The target was a DUF3224 domain-containing protein from Nitrospirota.

Target sequence: MRFRRSIVPTVFLLVMSMGLFYEAEAKTVAAGHATVSWKGQGVIDDLGDGYRAFSGTITGTLLVKHLPEGSAPAQIHAGKIDCQAVFRISETNEERHTALCIVRAHEGKDLAYGEMRCAGKKHECKGEFTWVWGRGGFKGITGTTPYVGGIFIEDQKEGRIYGSAHWPEMTYSLP

Starting minibinder sequence: DERRRRRMRFMMRHLRMFMRFMDKLKEEFEERKENDDGDDDEDEEDLQEFFMPMLFHFFRIMAEIMDD

This is the structural model for those sequences.
């Protein structure tokens, strides 16, 4: 009789299920509508098959139209955002963007890292921004929030781009 | 072929820029460590939790560029 060996998978599933319900109450922050104005510097190369790609650094300023006060322990009103980004665009203006971004608030005391991915065309790229890691007031940050961005090539030879982006409703969760 | 060579060159440039970005973050973490009399263990754990997702992101982008 292999009863004891049959029980192990069942107990494991029950423990995993109970673990999923055992989460401490997280506080969700609805920070409001956020906008970014940014500039980028890097290289723009022809990848063949009608694609061009940018790789480089994006730096910008984040501004948040905040929801009523008292909703979160660490609030972002204004901040600096720095990203390492790859942007690809086809000759038919179809776009795919990805970025690793560091958001710094409160004179650099609070730092959060997130990942952005979007797709679209004609300088409108829709997707999501996912909070991955944080320090200071953002320690334990998680969540995914809608993102819309636009990128324009200012000078292909010099590798300069510019653009803007926004979160229609920037949200994140803190422990 | 020529398409593969173009994409490889772009990926090498992307690698260089990615490493530079990572180096700047490491320097920022080291500066805060020097100015913070607090918990050094937390800072090292933060670096590991921080670098692994960035490495996965980098490899994912490399794969996507080669598949385009």
């Amino acid at each position: 009789m292999r009863f004891r060996r049959s029980i192990v998978p069942t107990v494991f599933l029950l423990v995993m299920s109970m673990g999923l319900f055992y989460e401490a109450e997280a506080k969700t922050v609805a920070a409001g509508h956020a906008t970014v104005s940014w500039k980028g510097q890097g290289v723009i190369d022809d990848l063949g098959d009608g694609y061009r790609a940018f790789s480089g650094t994006i730096t910008g300023t984040l501004l948040v139209k905040h929801l009523p006060e008292g909703s979160a322990p660490a609030q972002i009103h204004a901040g600096k955002i720095d990203c390492q980004a790859v942007f690809r665009i086809s000759e038919t203006n179809e776009e795919r963007h990805t970025a690793l971004c560091i958001v710094r608030a409160h004179e650099g005391k609070d730092l959060a890292y997130g990942e952005m991915r979007c797709a679209g065309k004609k300088h409108e790229c829709k997707g999501e921004f996912t909070w991955v890691w944080g320090r200071g007031g953002f320690k334990g940050i998680t969540g995914t929030t809608p993102y819309v961005g636009g990128i324009f090539i200012e000078d292909q030879k010099e590798g300069r781009i510019y653009g803007s982006a926004h979160w229609p409703e920037m949200t994140y969760s803190l422990p | 072929d020529e398409r593969r060579r173009r994409r490889m060159r772009f990926m090498m440039r992307h690698l260089r820029m990615f490493m530079r970005f990572m180096d700047k973050l490491k320097e920022e973490f080291e500066e805060r460590k020097e100015n913070d009399d607090g918990d050094d263990d937390e800072d090292e754990e933060d670096l590991q939790e921080f670098f692994m997702p960035m490495l996965f992101h980098f490899f994912r982008i490399m794969a996507e560029i080669m598949d385009d």

Nothing was measured in the laboratory: every structure and every effect described here was a computed prediction.

## Design 1: L25S, R60M

Against the target, this variant was predicted to perform worse than the starting design. L25, in the binder's first helix, had packed against target I102, which the small, polar serine hardly reached. In the second helix, methionine gave up R60's salt bridge to target E115 and found no lasting partner. Either loss could have been responsible, and the starting design remained the current lead.

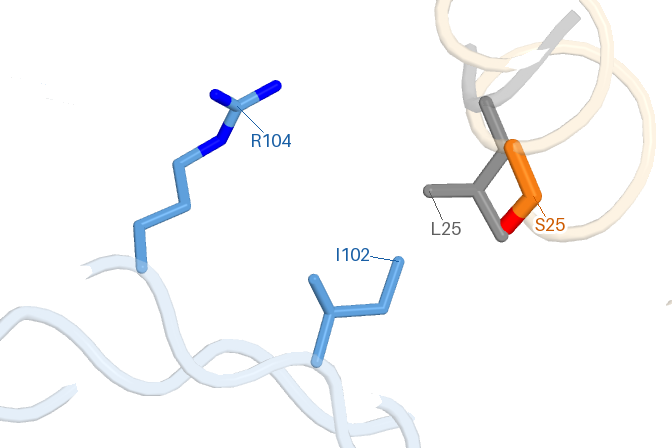
L25S near target I102 and R104, with the old side chain in gray, the new one in orange and target residues in blue. These views use one predicted model apiece and draw its polar contacts as dashes; the text goes by what most predictions agree on, which may be fewer bonds.

## Design 2: R6E, H14Q, D68G

This variant showed much poorer predicted binding. In the first helix, R6 had formed a salt bridge with target D46, while H14 had hydrogen-bonded to target S55 and packed against V86. The binder's terminal D68 had paired with target R88 and R96. Glutamate at position 6 might have repelled the target's aspartate, but the complex could not be modelled reliably, so the cause remained open.

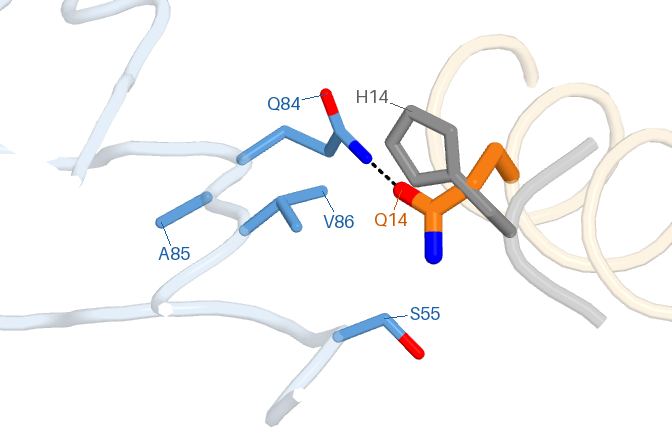
H14Q with target S55, Q84, A85 and V86.

## Design 3: E64N

The binding outlook for E64N was likely negative. Near the end of the second helix, E64 had formed salt bridges with target R88 and R117. The shorter, neutral asparagine only grazed R88, and the binder's D68 also lost its pairing with target R96. This basic patch appeared to need an acidic partner.

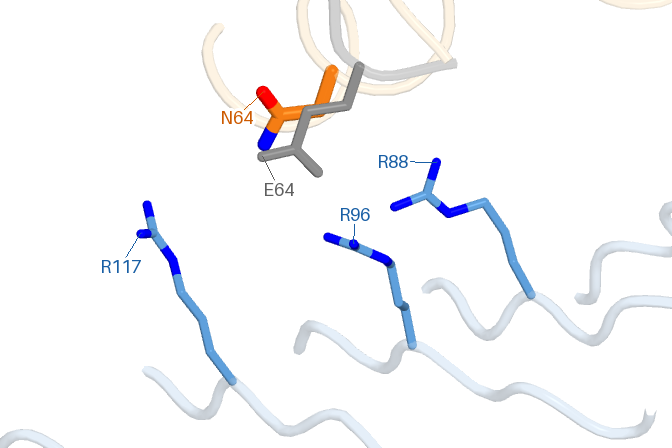
E64N with target R88, R96 and R117.

## Design 4: F21L

F21L was predicted to perform far worse than the current lead. F21, in the first helix, had rested on target C83 and Q84, whereas leucine reached only Q84. Because both side chains are hydrophobic, the result suggested that the broad, flat shape of the ring mattered.

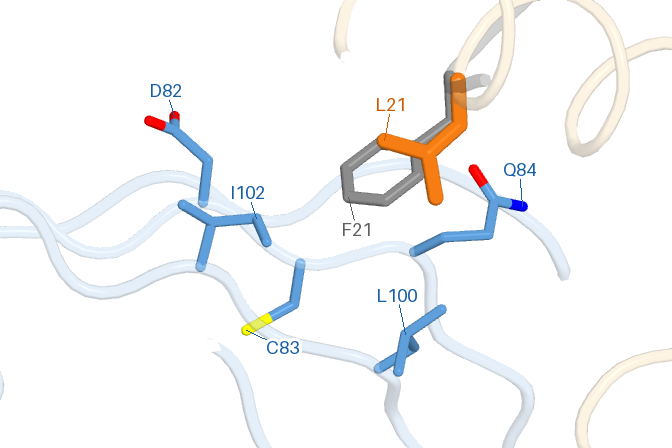
F21L with target D82, C83, Q84, L100 and I102.

## Design 5: F21R

The F21R variant showed poorer predicted binding. Arginine also kept target Q84 and lost C83, and farther along the helix the binder's F29 and R32 lost contacts with target R135 and G108, respectively. A long, flexible, charged side chain evidently could not stand in for the ring.

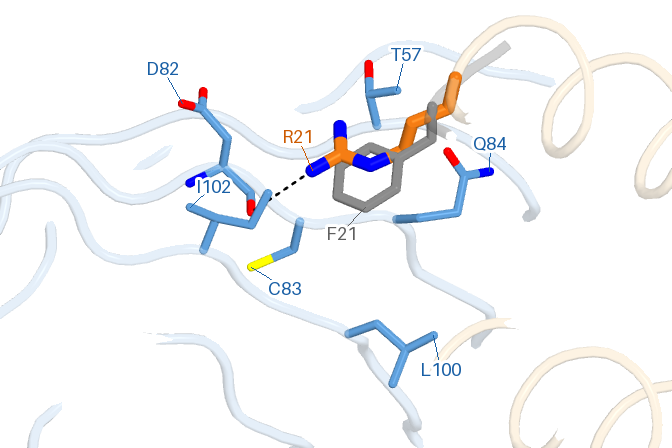
F21R with target T57, D82, C83, Q84, L100 and I102.

## Design 6: R13H, F21L, R60W

The outlook for binding was likely strongly negative. The changes removed the arginine that paired with target D45, the ring that lay on target C83 and the arginine that paired with target E115. No dependable arrangement of the complex emerged. F21L had caused a large decline by itself, so little could be learned about the other two changes.

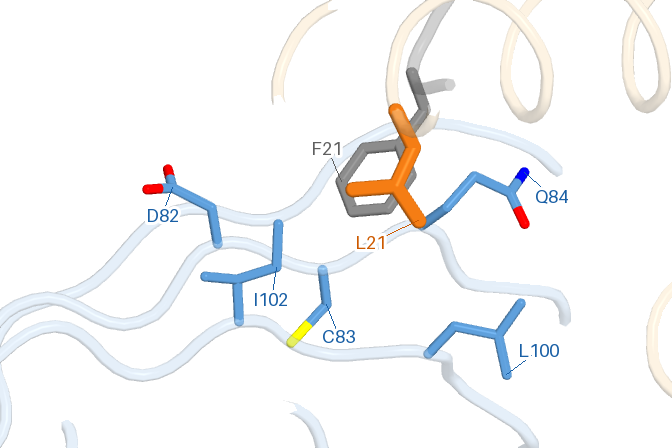
F21L with target D82, C83, Q84, L100 and I102.

## Design 7: E42K, E49R, R60V

This variant was predicted to perform on par with the current lead, which was retained. Along the second helix, K42 lost the salt bridge E42 had made with target K139, R49 packed against target W133 more fully than glutamate had, and V60 gave up the pairing with target E115. Both salt bridges seemed dispensable, although the new packing might have offset their loss.

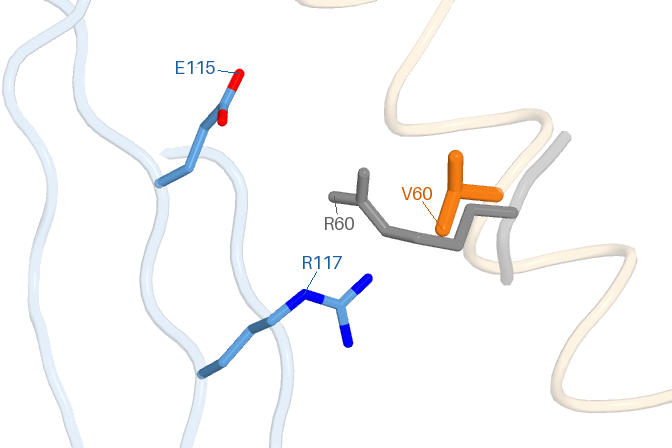
R60V with target E115 and R117.

## Design 8: L25F

L25F showed essentially unchanged predicted binding. Phenylalanine kept leucine's contact with target I102 and extended to L111, while the binder's R32 and D46 lost packing on target R135 and W133, respectively. The site apparently had room for a larger hydrophobic group but did not reward it.

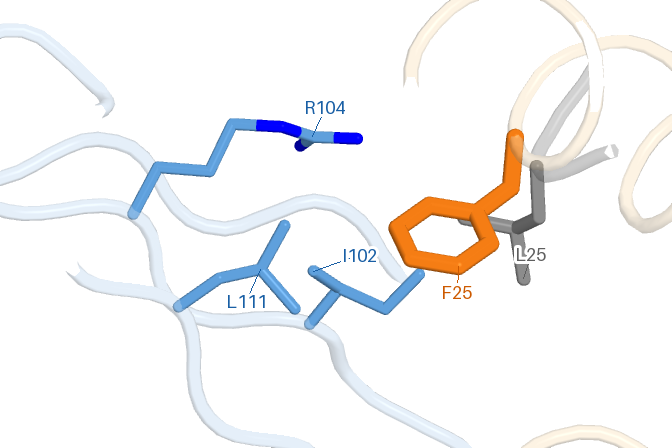
L25F with target I102, R104 and L111.

## Design 9: E49Y

The binding outlook for E49Y was likely neutral. Tyrosine, like the glutamate it replaced in the second helix, only brushed target W133. An aromatic ring can stack against tryptophan, but this one did not appear to be placed to do so.

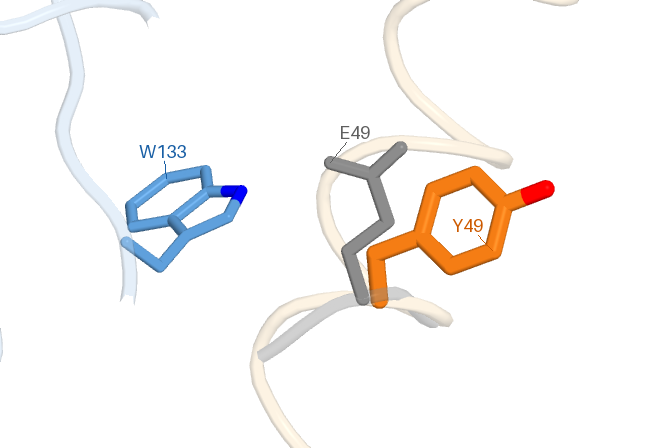
E49Y with target W133.

## Design 10: E28Q

E28Q was predicted to perform about as well as the current lead. In the first helix, E28's salt bridge with target R104 became a hydrogen bond to the same residue. Glutamine has nearly the same shape as glutamate, and a neutral polar partner seemed sufficient here.

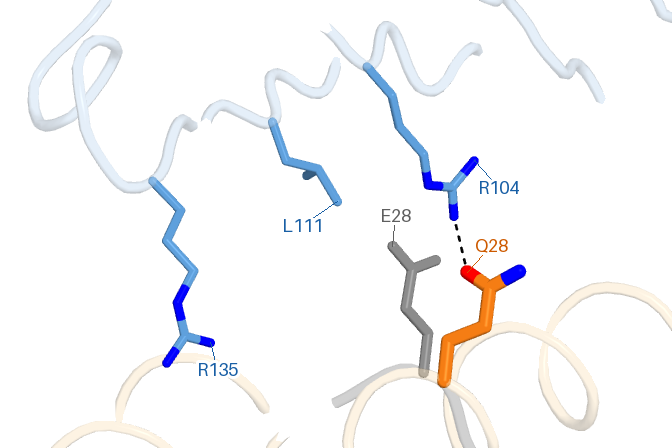
E28Q with target R104, L111 and R135.

## Design 11: F21T

The F21T variant showed poorer predicted binding. Threonine hydrogen-bonded to target Q84 but lost the ring's packing on C83 and Q84. Every substitute tried here lost C83, consistent with a need for the ring's broad face, although the contacts did not explain why leucine fared worst.

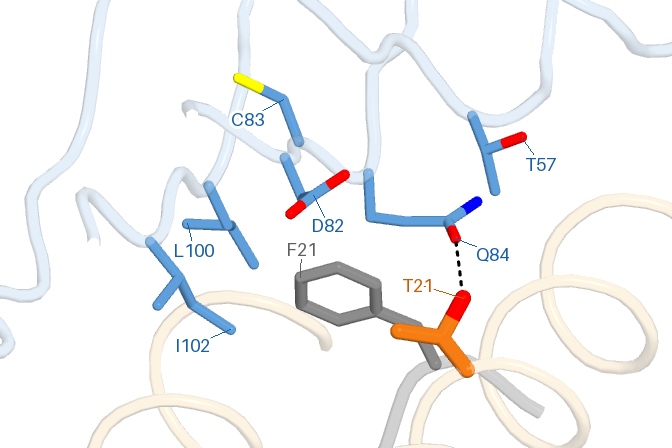
F21T with target T57, D82, C83, Q84, L100 and I102.

## Design 12: H57E

The binding outlook for H57E was likely positive. H57, in the second helix, had packed against target L100. Glutamate kept that contact and added a salt bridge to target R117, which probably outweighed its closeness to the target's negatively charged E115. This variant became the current lead.

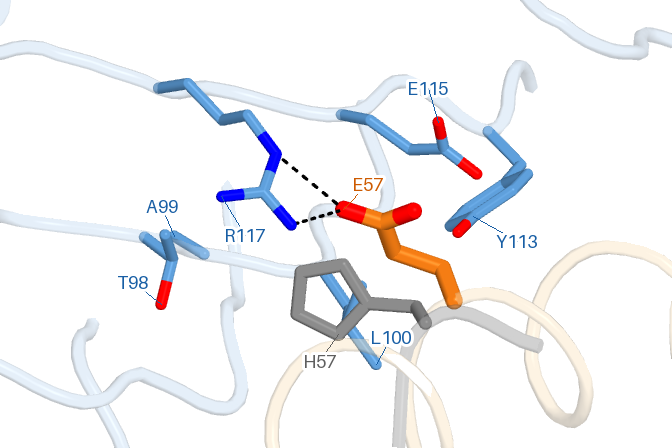
H57E with target T98, A99, L100, Y113, E115 and R117.

## Design 13: F10Y, L25W, F50K

This variant was predicted to perform worse than the current lead. In the first helix, Y10 kept most of phenylalanine's contacts and hydrogen-bonded to the backbone of target F54, but lost V86. W25 reached beyond target I102 to D82 and R104. In the second helix, K50 stayed against target W133 but lost F50's packing on I102 and Y113. Placing a charge on that hydrophobic patch was a plausible cause, though it was not tested alone.

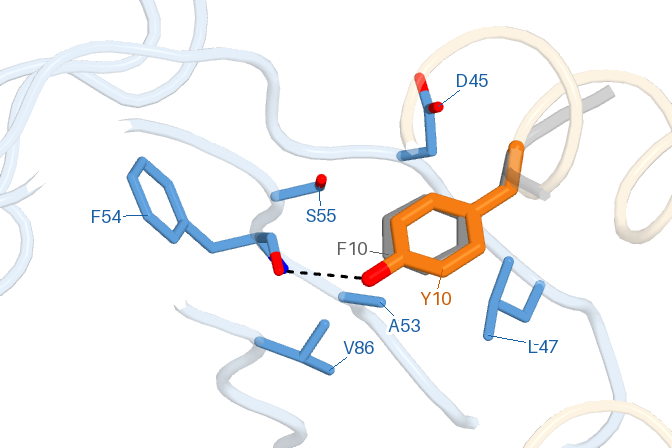
F10Y with target D45, L47, A53, F54, S55 and V86.

## Design 14: M17S, I61V

This variant showed better predicted binding. In the first helix, M17 had packed on target S55 and G56. Serine instead hydrogen-bonded to target Q84, as the binder's H14 now did too. In the second helix, V61 kept isoleucine's contacts with target V86 and T98 but released L100, which the binder's M54 took up. The smaller side chains may have let the helices settle more snugly, and both changes were carried forward.

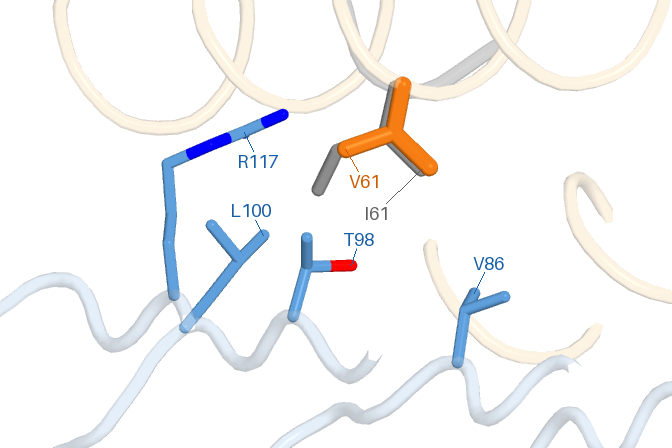
I61V with target V86, T98, L100 and R117.

## Design 15: R32F, I65E

The outlook for binding was likely strongly negative. At the end of the first helix, F32 packed on target R135, replacing an arginine that had sat close to that like charge. In the second helix, I65 had only skimmed target L47, V86 and R88, whereas E65 pressed on V86 and formed a salt bridge with R88. However, the binder's E64 lost its own bridge to R88. Competition for that arginine, or a charge against a hydrophobic surface, may have contributed, but the contacts did not clearly explain so large a decline.

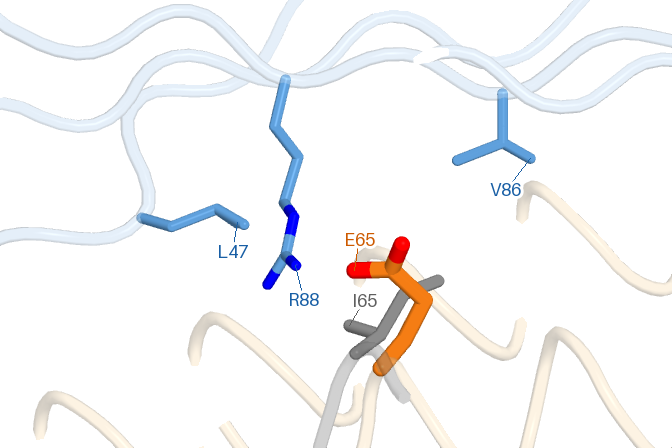
I65E with target L47, V86 and R88.

## Design 16: R13K, F50L, D68E

This variant was predicted to perform better than the current lead. K13 preserved arginine's packing on target V43 and its salt bridge with D45. L50 covered target I102, Y113 and W133, as phenylalanine had, while the terminal E68 lost aspartate's pairing with target R88. Elsewhere, the binder's F21, F29 and P53 gained packing on target T57, R135 and Y113, respectively. A subtly better fit was a possible explanation, with no single change isolated. All three were carried forward.

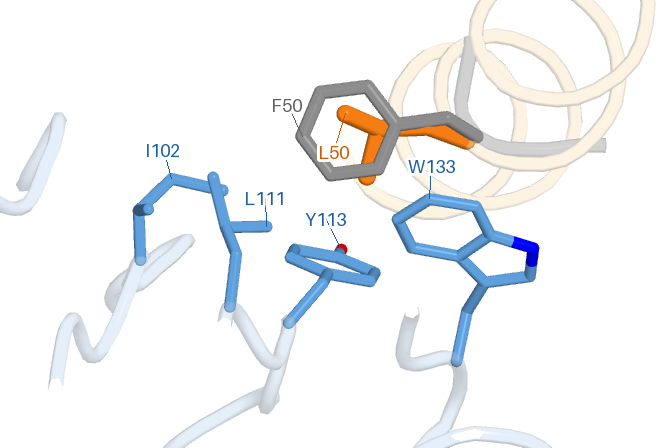
F50L with target I102, L111, Y113 and W133.

## Design 17: R6K, P53K

This variant showed essentially unchanged predicted binding and was not adopted. K6 kept arginine's salt bridge with target D46 and its packing on L47. In the second helix, K53 retained proline's contact with target V132 but lost Y113. Small gains and losses among neighboring residues appeared to cancel.

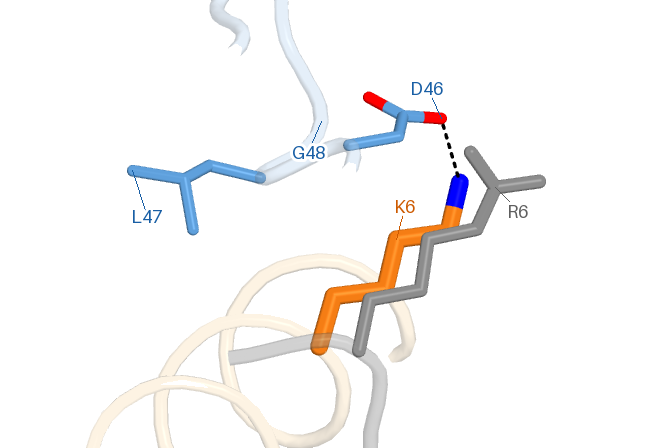
R6K with target D46, L47 and G48.

## Design 18: G38E, D46E

The binding outlook was likely neutral. Position 38, in the loop between the binder's helices, made no lasting target contact as either glycine or glutamate. In the second helix, E46 kept aspartate's packing on target W133 and salt bridge with R135, and its longer side chain also packed on R135. Either acid seemed to serve, and the current lead was retained.

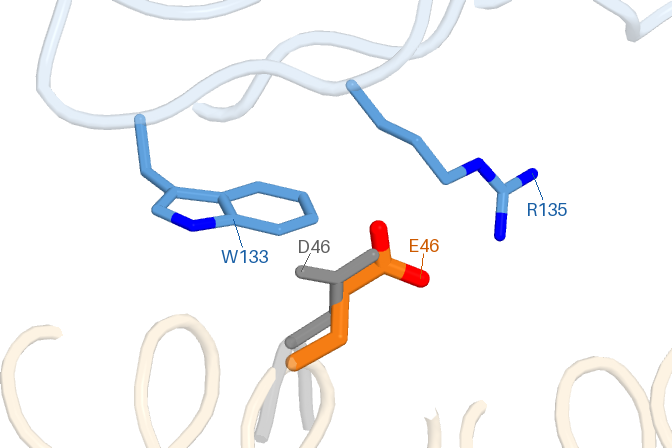
D46E with target W133 and R135.

## What the predictions favored

The best design overall was design 16, which carried R13K, M17S, F50L, H57E, I61V and D68E. It was predicted to bind far better than the starting design, with a confidently modelled interface.

Final sequence: DERRRRRMRFMMKHLRSFMRFMDKLKEEFEERKENDDGDDDEDEEDLQELFMPMLFEFFRVMAEIMDE

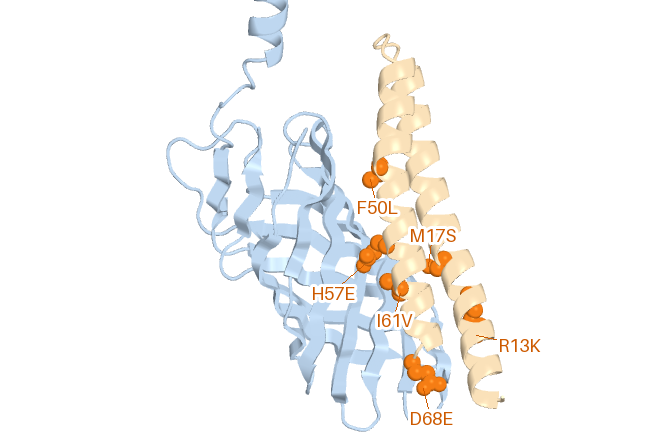
The final complex, with the target in pale blue, the binder in pale orange and side chains that differ from the start as orange spheres.

The predictions favored two helices laid against the target's strands, with hydrophobic contacts flanked by complementary charges. The clearest requirements were phenylalanine at binder position 21, over target C83 and Q84, and glutamates at 57 and 64, facing target R117 and, for E64, R88.

The best design also placed F10 on target L47, A53 and V86, with hydrophobic residues at 25, 50, 54 and 61 covering target V86, L100, I102, Y113 and W133. Extra bulk was unnecessary: L50 and V61 both belonged to improved designs. Binder H14 and S17 supplied hydrogen bonds to target Q84, and basic residues at 6 and 13 met target D46 and D45. Positions 28 and 49 tolerated substitution.

The changes to avoid were replacing the ring of F21 and removing the charge of E64. Less certainly, because they were tried only in combination, the predictions also disfavored serine at 25, lysine at 50 and glutamate at 6 or 65.